# Mutating a nanobody against a WXG100 protein from Nocardioides

A helical surface rich in glutamate and aspartate poses an awkward chemical problem. Its polar groups are comfortable in water, and a binder that covers them has to replace the hydrogen bonds it takes away. That was the task for a 121-residue nanobody aimed at a WXG100 family type VII secretion target from Nocardioides.

Target sequence: MTVNLTHDSMRRAIAALAKASHQLAEDSARADLRVTAFLDSGWSGVAAERFDEAWQEWKTAAEQVQDGLTSMSELVKAAHADLVHQDDESQRRLDSLAQRLVDRLG

Starting nanobody: QVQLVESGGGLVQAGGSLRLSCAASGFTSGIYSMRWYRQAPGKEREWVAAISWKSGNTYYADSVKGRFTISRDNAKNTVYLQMNSLKPEDTAVYYCNVQARTPSGRSRDYWGQGTQVTVSA

This is the structural model for those sequences.
């Protein structure tokens, strides 16, 4: 019973983190196509260059967030796989590891 | 001088497979990510897949998830798109996009010329 609740919580966390990461990737890509079209509309000068620079930095930061979300999903997935393969003694160690991973997800 | 060269496009029957390649050169300050986009006739360009250069993490649009696989060869600065179970809806010009660090440390996007993929019913 308790192991089943841990499995469900870990599966939900894996899915939620992956979904958030992919949603950010799609939304960022859609926004970027719109922003790029705006920058290509003939807008020029120092203000346009400053906006383009800020947008490029934002895109870099967004990718870092995407990677962070994916990395956390993969960590929970690895902990879940370990849980599936362990006997009773390993179950207590794995529960401790799973709690640490959930705490990092936070 | 940065350069992106796409290849691997062509005509294939529905259910078939193609593998696209995008070779990147001239990116001396580093690549953040490589991506695939596509644009079908009469439609807006849309994102298809991405791979983060440092982590190797991959991302896919819902419309291609499970059918397409993005991968890379870091030694060649090349990204691949393996397209399986192709559908007529996948017909488009496919574009490679690189987000990379400039020598000044800023981020920039670079686009290839595109490669045509046509999937016949």
């Amino acid at each position: 019973m308790t192991v089943n609740l841990t499995h469900d919580s870990m599966r939900r966390a894996i899915a939620a983190l992956a979904k958030a990461s992919h949603q950010l990737a799609e939304d960022s890509a859609r926004a970027d196509l719109r922003v790029t079209a705006f920058l290509d509309s003939g807008w020029s000068g120092v203000a346009a260059e400053r906006f383009d620079e800020a947008w490029q930095e934002w895109k870099t930061a967004a990718e870092q967030v995407q990677d962070g979300l994916t990395s956390m999903s993969e960590l929970v997935k690895a902990a879940h796989a370990d849980l599936v393969h362990q006997d009773d003694e390993s179950q207590r160690r794995l529960d401790s590891l799973a709690q640490r991973l959930v705490d990092r997800l936070g | 001088q940065v350069q992106l060269v796409e290849s691997g496009g062509g005509l294939v029957q529905a259910g078939g497979s193609l593998r696209l390649s995008c070779a990147a050169s001239g990116f001396t300050s580093g690549i953040y990510s490589m991506r695939w986009y596509r644009q079908a006739p009469g439609k807006e360009r849309e994102w298809v897949a991405a791979i983060s250069w440092k982590s190797g993490n991959t991302y896919y649009a819902d419309s291609v998830k499970g059918r397409f696989t993005i991968s890379r060869d870091n030694a060649k600065n090349t990204v691949y798109l393996q397209m399986n179970s192709l559908k007529p809806e996948d017909t488009a010009v496919y574009y490679c996009n690189v987000q990379a660090r400039t020598p000044s440390g800023r981020s920039r996007d670079y686009w290839g010329q595109g490669t045509q993929v046509t999937v016949s019913a």

The structures and binding outcomes here were all computed, with no affinity measurements behind them. A script chose each mutation and applied it to the baseline, the best design so far. Residues are numbered sequentially along each chain, without an antibody numbering scheme, and mutations always refer to the nanobody.

1. S107R lengthened a CDR3 serine that rested against target Q56. The mutant was predicted to bind more tightly than the starting design and became the baseline. The arginine kept the Q56 contact, hydrogen-bonded to target T60 and formed a salt bridge with target E63. These gains probably outweighed the cost of lying against the target's positively charged K59.

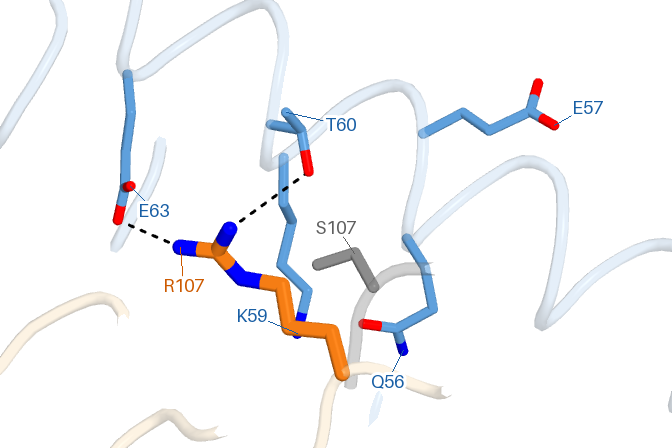
S107R beside target Q56, E57, K59, T60 and E63, with the old side chain gray, the new one orange and target residues blue. Throughout, dashed lines are the polar contacts of just the one model drawn; the text goes by what most predictions agree on, which may be fewer bonds.

2. Y59F removed the hydroxyl from a CDR2 tyrosine that lay against target H22, A25 and Q66 and hydrogen-bonded to Q66, D67 and T70. Predicted binding suffered badly, so the tyrosine stayed. The mutant could not be placed reliably on the target, which suggested that the ring needed its hydroxyl as an anchor.

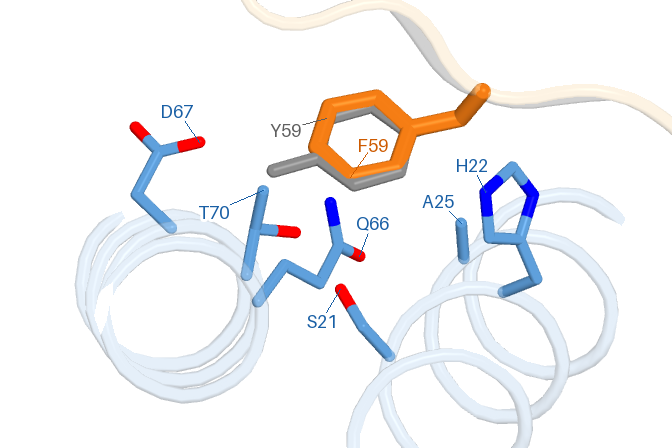
Y59F laid onto the baseline pose, with target S21, H22, A25, Q66, D67 and T70.

3. R108I replaced a CDR3 arginine that had no lasting target contact in the baseline. Modelled in complex, the mutant seemed no different as a binder, and it was not kept. Isoleucine found no steady partner either, so the charge here apparently mattered little.

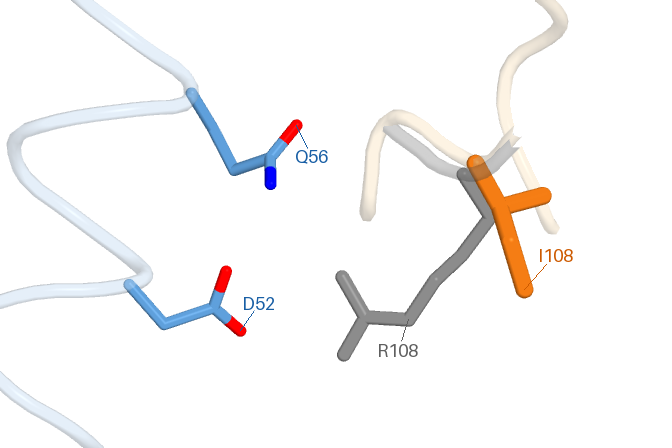
R108I with target D52 and Q56.

4. S52H put an imidazole ring in place of a CDR2 serine that hydrogen-bonded to target D67. This mutant was expected to bind more tightly and became the baseline, now S107R/S52H. Histidine nestled against target E63, Q66 and D67 and hydrogen-bonded to the last two, while the nanobody's S33 gained a bond to E63. A few contacts elsewhere were lost, but the ring seemed to fill more space while still satisfying its polar neighbors.

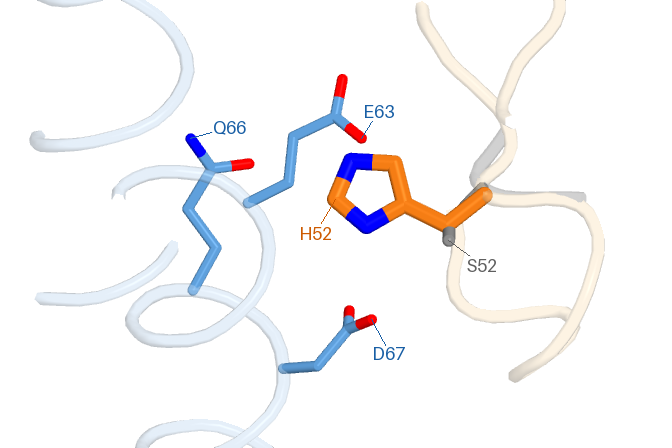
S52H with target E63, Q66 and D67.

5. N57R changed a CDR2 asparagine that hydrogen-bonded to target D67 and touched T70. Computed binding hardly moved, and the baseline stood. The arginine lay along target D67 and T70, reaching a hydrogen bond with S71 and a salt bridge with E74. It gave up the bond to D67, however, so the exchange may simply have been even.

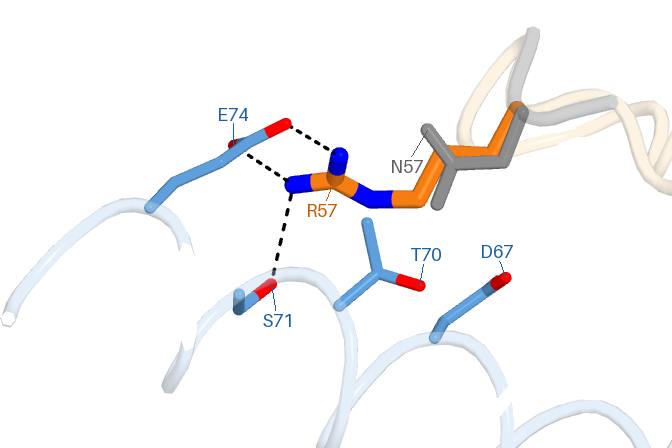
N57R with target D67, T70, S71 and E74.

6. Y59F was tried again with H52 in place, the tyrosine still lying against target H22, A25 and Q66 and bonding to Q66, D67 and T70. The modelled mutant looked a far weaker binder and was dropped. The nanobody adopted a different pose, with the phenylalanine against target E26, A29 and R30. The hydroxyl thus appeared to help fix the position of the whole nanobody.

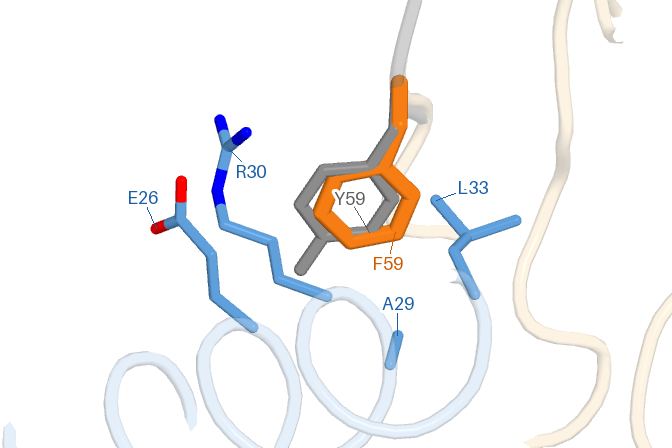
Y59F with the baseline nanobody laid onto the mutant's pose, showing target E26, A29, R30 and L33.

7. Y59G removed the entire side chain from that site between target H22 and T70. Binding was predicted to be much weaker, and the baseline was unchanged. No dependable pose emerged, plausibly because glycine supplied neither the ring's contact surface nor the hydroxyl's bonds.

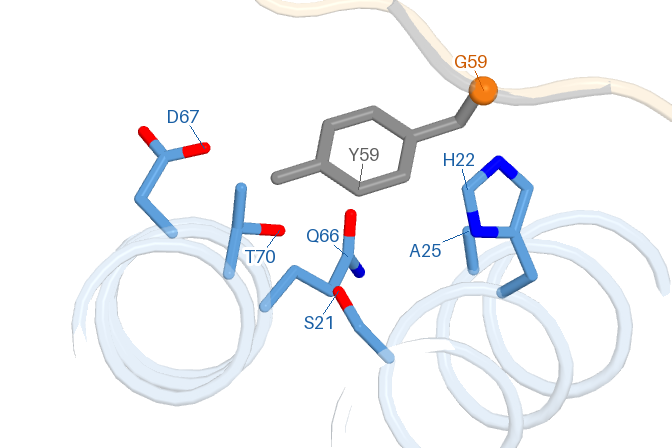
Y59G laid onto the baseline pose, with target S21, H22, A25, Q66, D67 and T70.

8. D109K reversed the charge of a CDR3 aspartate that formed a salt bridge with target K59 while sitting near target D32. It severely impaired predicted binding and was discarded. The model settled on no clear arrangement. Lysine might have suited D32, but replacing the attraction to K59 with repulsion probably counted for more.

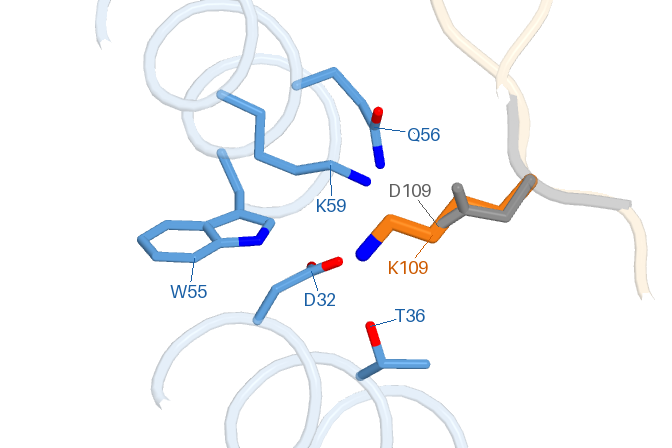
D109K laid onto the baseline pose, with target D32, T36, W55, Q56 and K59.

9. S33K put lysine at a CDR1 serine that hydrogen-bonded to target E63. In the model, this made a far poorer binder, so serine remained. No convincing complex formed, despite the apparent charge match. A long side chain may have had no room where serine already reached its partner.

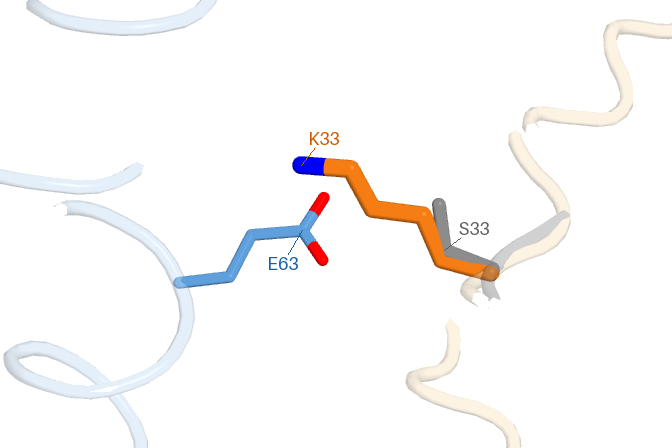
S33K laid onto the baseline pose, with target E63.

10. Y59D substituted a short acid for the tyrosine that bonded to target Q66, D67 and T70. The mutant was expected to bind far less tightly and was set aside. Its position on the target was uncertain. Aspartate was polar, but it probably lacked tyrosine's reach and would have brought negative charge toward target E26 and D67.

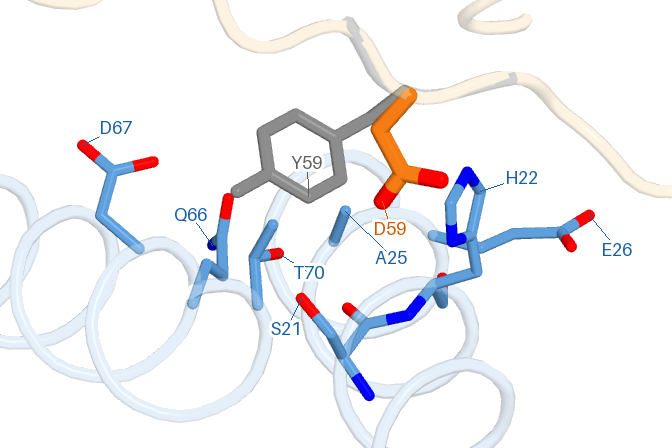
Y59D laid onto the baseline pose, with target S21, H22, A25, E26, Q66, D67 and T70.

11. S33R offered arginine in place of the serine bonded to target E63. Computed binding fell sharply, and the mutation was not kept. As with lysine, there was no trustworthy pose. Bulk could explain both results, as could excess positive charge near target K59 and the nanobody's R35 and R107.

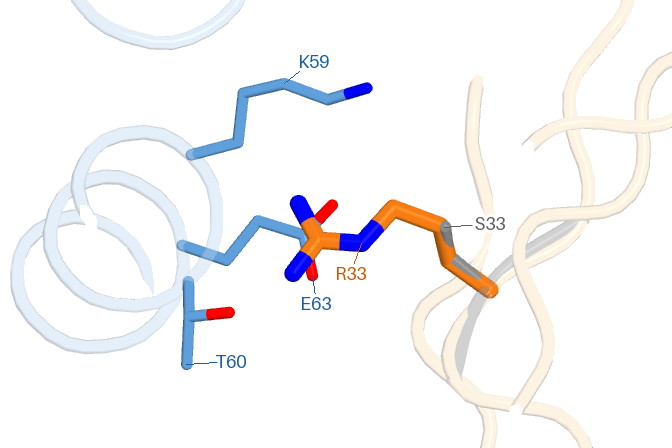
S33R laid onto the baseline pose, with target K59, T60 and E63.

12. H52I exchanged the histidine lying against target E63, Q66 and D67 for a branched hydrocarbon. The modelled mutant appeared a much weaker binder, so histidine stayed. The complex was poorly defined. Serine and histidine had both hydrogen-bonded to D67, whereas isoleucine would presumably have covered that carboxylate without offering it a partner.

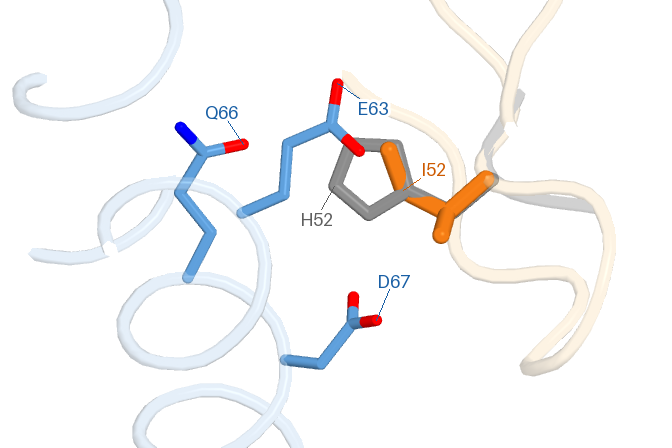
H52I laid onto the baseline pose, with target E63, Q66 and D67.

13. N57D turned the amide that bonded to target D67 and touched T70 into a carboxylate. Much weaker binding was predicted, and the baseline held. No reliable binding mode was found. With neutral asparagine and positive arginine both tolerated, the likely trouble was a negative charge beside D67.

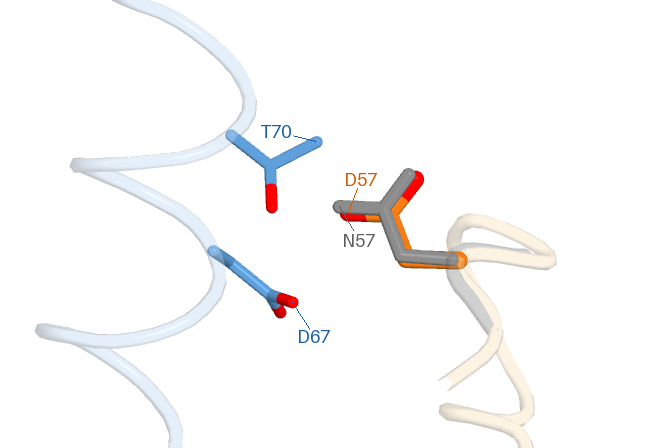
N57D laid onto the baseline pose, with target D67 and T70.

14. T58I altered a CDR2 threonine that only grazed target H22. It improved predicted binding, making S107R/S52H/T58I the baseline. Isoleucine made equally little contact, but the nanobody's neighboring Y59 now touched target S21, and its Y60 regained a backbone hydrogen bond to target H22. The benefit may have come indirectly, from better seating of this strand.

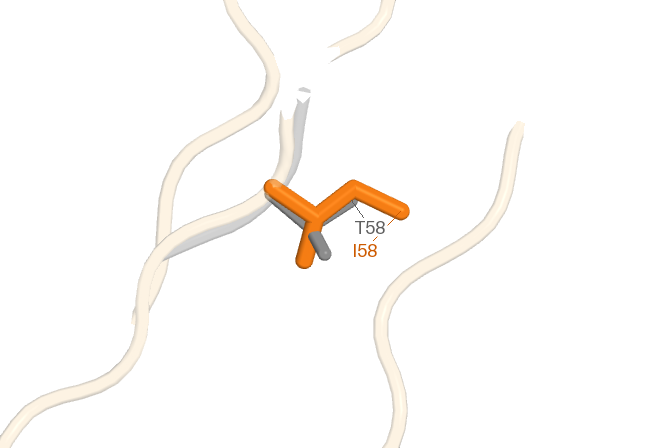
A close-up of T58I, with no target residue near enough to be drawn.

15. S33K was retried on the new baseline, where the serine still bonded to target E63. The modelled mutant again looked far weaker and was dropped. It still lacked a credible pose, so I58 had apparently done nothing to accommodate a long, positive side chain here.

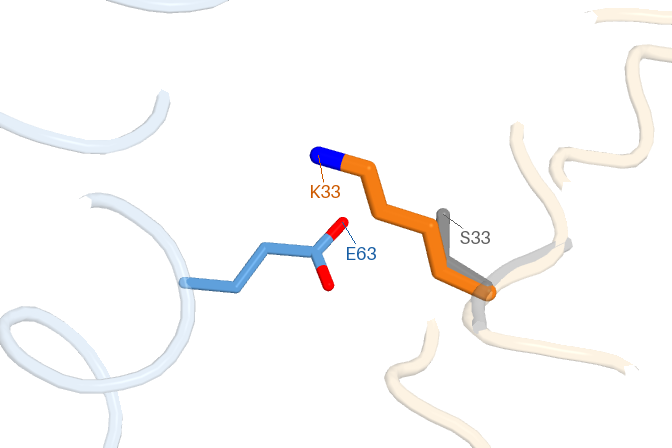
S33K laid onto the baseline pose, with target E63.

16. R108N placed a small amide at the CDR3 position whose arginine had no persistent target partner. The mutant was expected to bind about as well as the baseline, which was retained. Asparagine made no lasting contact either. Charged, hydrophobic and neutral polar residues had now all fared alike here.

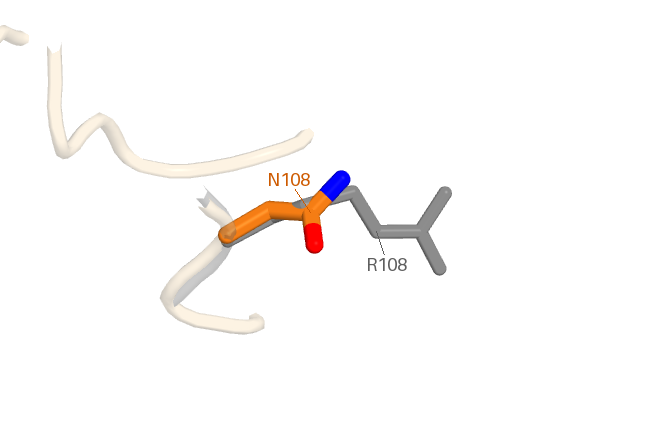
A close-up of R108N, with no target residue near enough to be drawn.

17. W53S shrank a CDR2 tryptophan that did not consistently touch the target. Computed binding was essentially unchanged, and the mutation was not carried forward. Serine also stayed out of steady contact, although the nanobody's S55 now leaned against target D67. Despite its size and its place next to H52, the tryptophan seemed to contribute little.

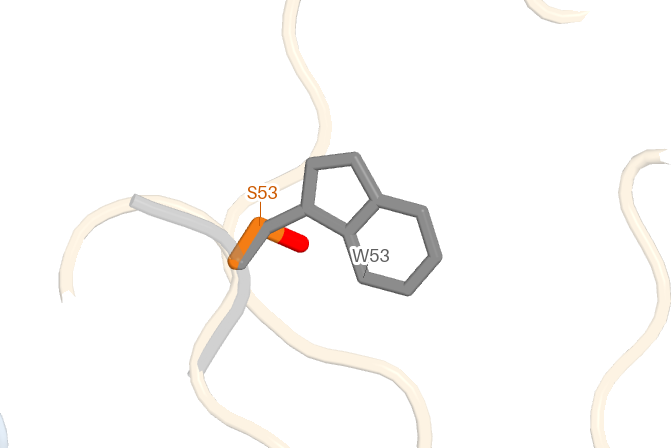
A close-up of W53S, with no target residue near enough to be drawn.

18. I58P introduced proline where isoleucine brushed target H22. The modelled complex pointed to a far weaker binder, so isoleucine stayed. The pose changed, and proline had no steady target contact. Unlike threonine and isoleucine, proline lacks a backbone NH and restricts the chain, so it may have distorted the strand carrying Y59.

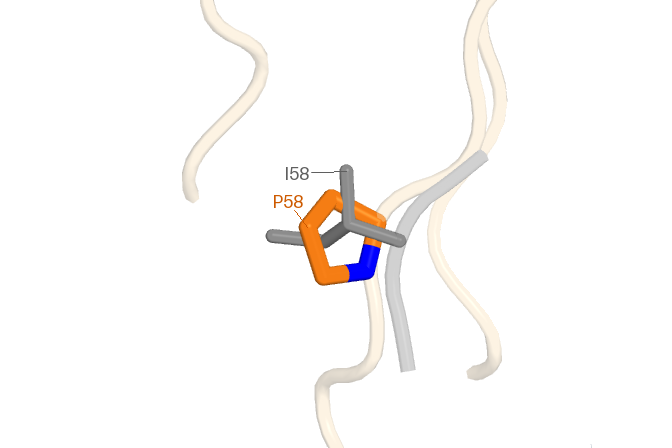
I58P with the baseline nanobody laid onto the mutant's pose and no target residue near enough to be drawn.

19. R107G removed the CDR3 arginine that lay against target K59, hydrogen-bonded to T60 and paired with E63. The mutant was predicted to bind less tightly and was not kept. Glycine only skimmed target Q56, and a new contact between the nanobody's Y32 and target T60 apparently could not compensate. Like serine before it, glycine lacked the reach and charge to pair with E63.

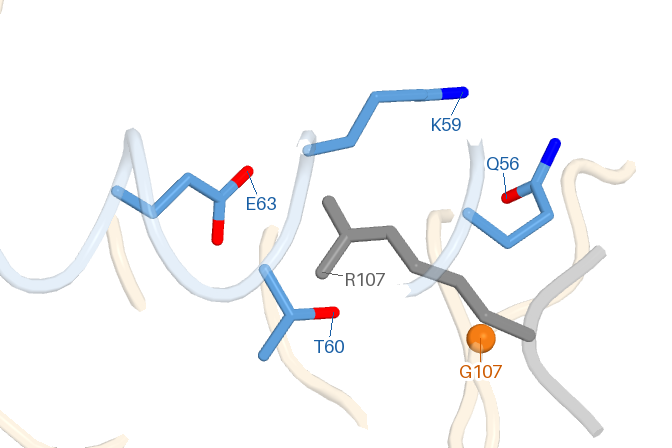
R107G with target Q56, K59, T60 and E63.

The best design overall was S107R/S52H/T58I, with a confidently modelled interface and much better predicted binding than the starting nanobody.

Final sequence: QVQLVESGGGLVQAGGSLRLSCAASGFTSGIYSMRWYRQAPGKEREWVAAIHWKSGNIYYADSVKGRFTISRDNAKNTVYLQMNSLKPEDTAVYYCNVQARTPSGRRRDYWGQGTQVTVSA

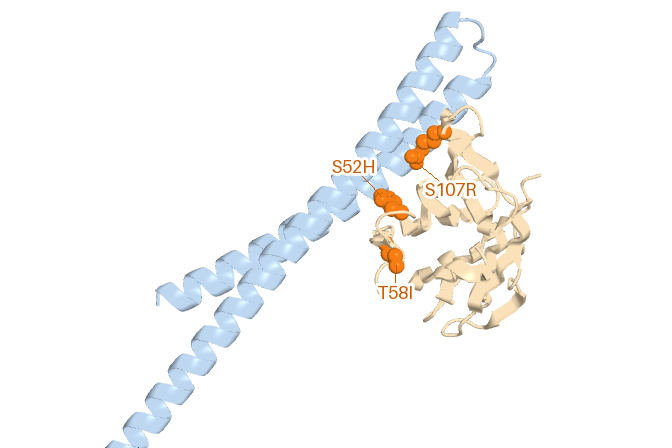
The final complex, with the target pale blue, the nanobody pale orange and the side chains that differ from the start as orange spheres.

The predictions favored a binder that met the target's stretch from E63 to T70 with well-fitted hydrogen-bonding groups. On the nanobody, that meant tyrosine at 59, with both ring and hydroxyl, histidine at 52, a small serine at 33, and asparagine or arginine at 57. In CDR3, they favored arginine at 107 to reach target E63 and aspartate at 109 to pair with target K59. Isoleucine at 58 seemed to help indirectly, while positions 53 and 108 tolerated the changes tried. The framework's W47 covered target A25, E26 and A29, and its Y37 and W111 touched target L33, though none of these was mutated.

The changes the predictions disfavored were replacing Y59, putting a hydrocarbon at 52 or an acid at 57, removing the side chain at 107, and introducing proline at 58. Positive charge also needed careful placement on this acidic surface: it improved modelled binding at 107, made little difference at 57, and was very costly at 33 and 109.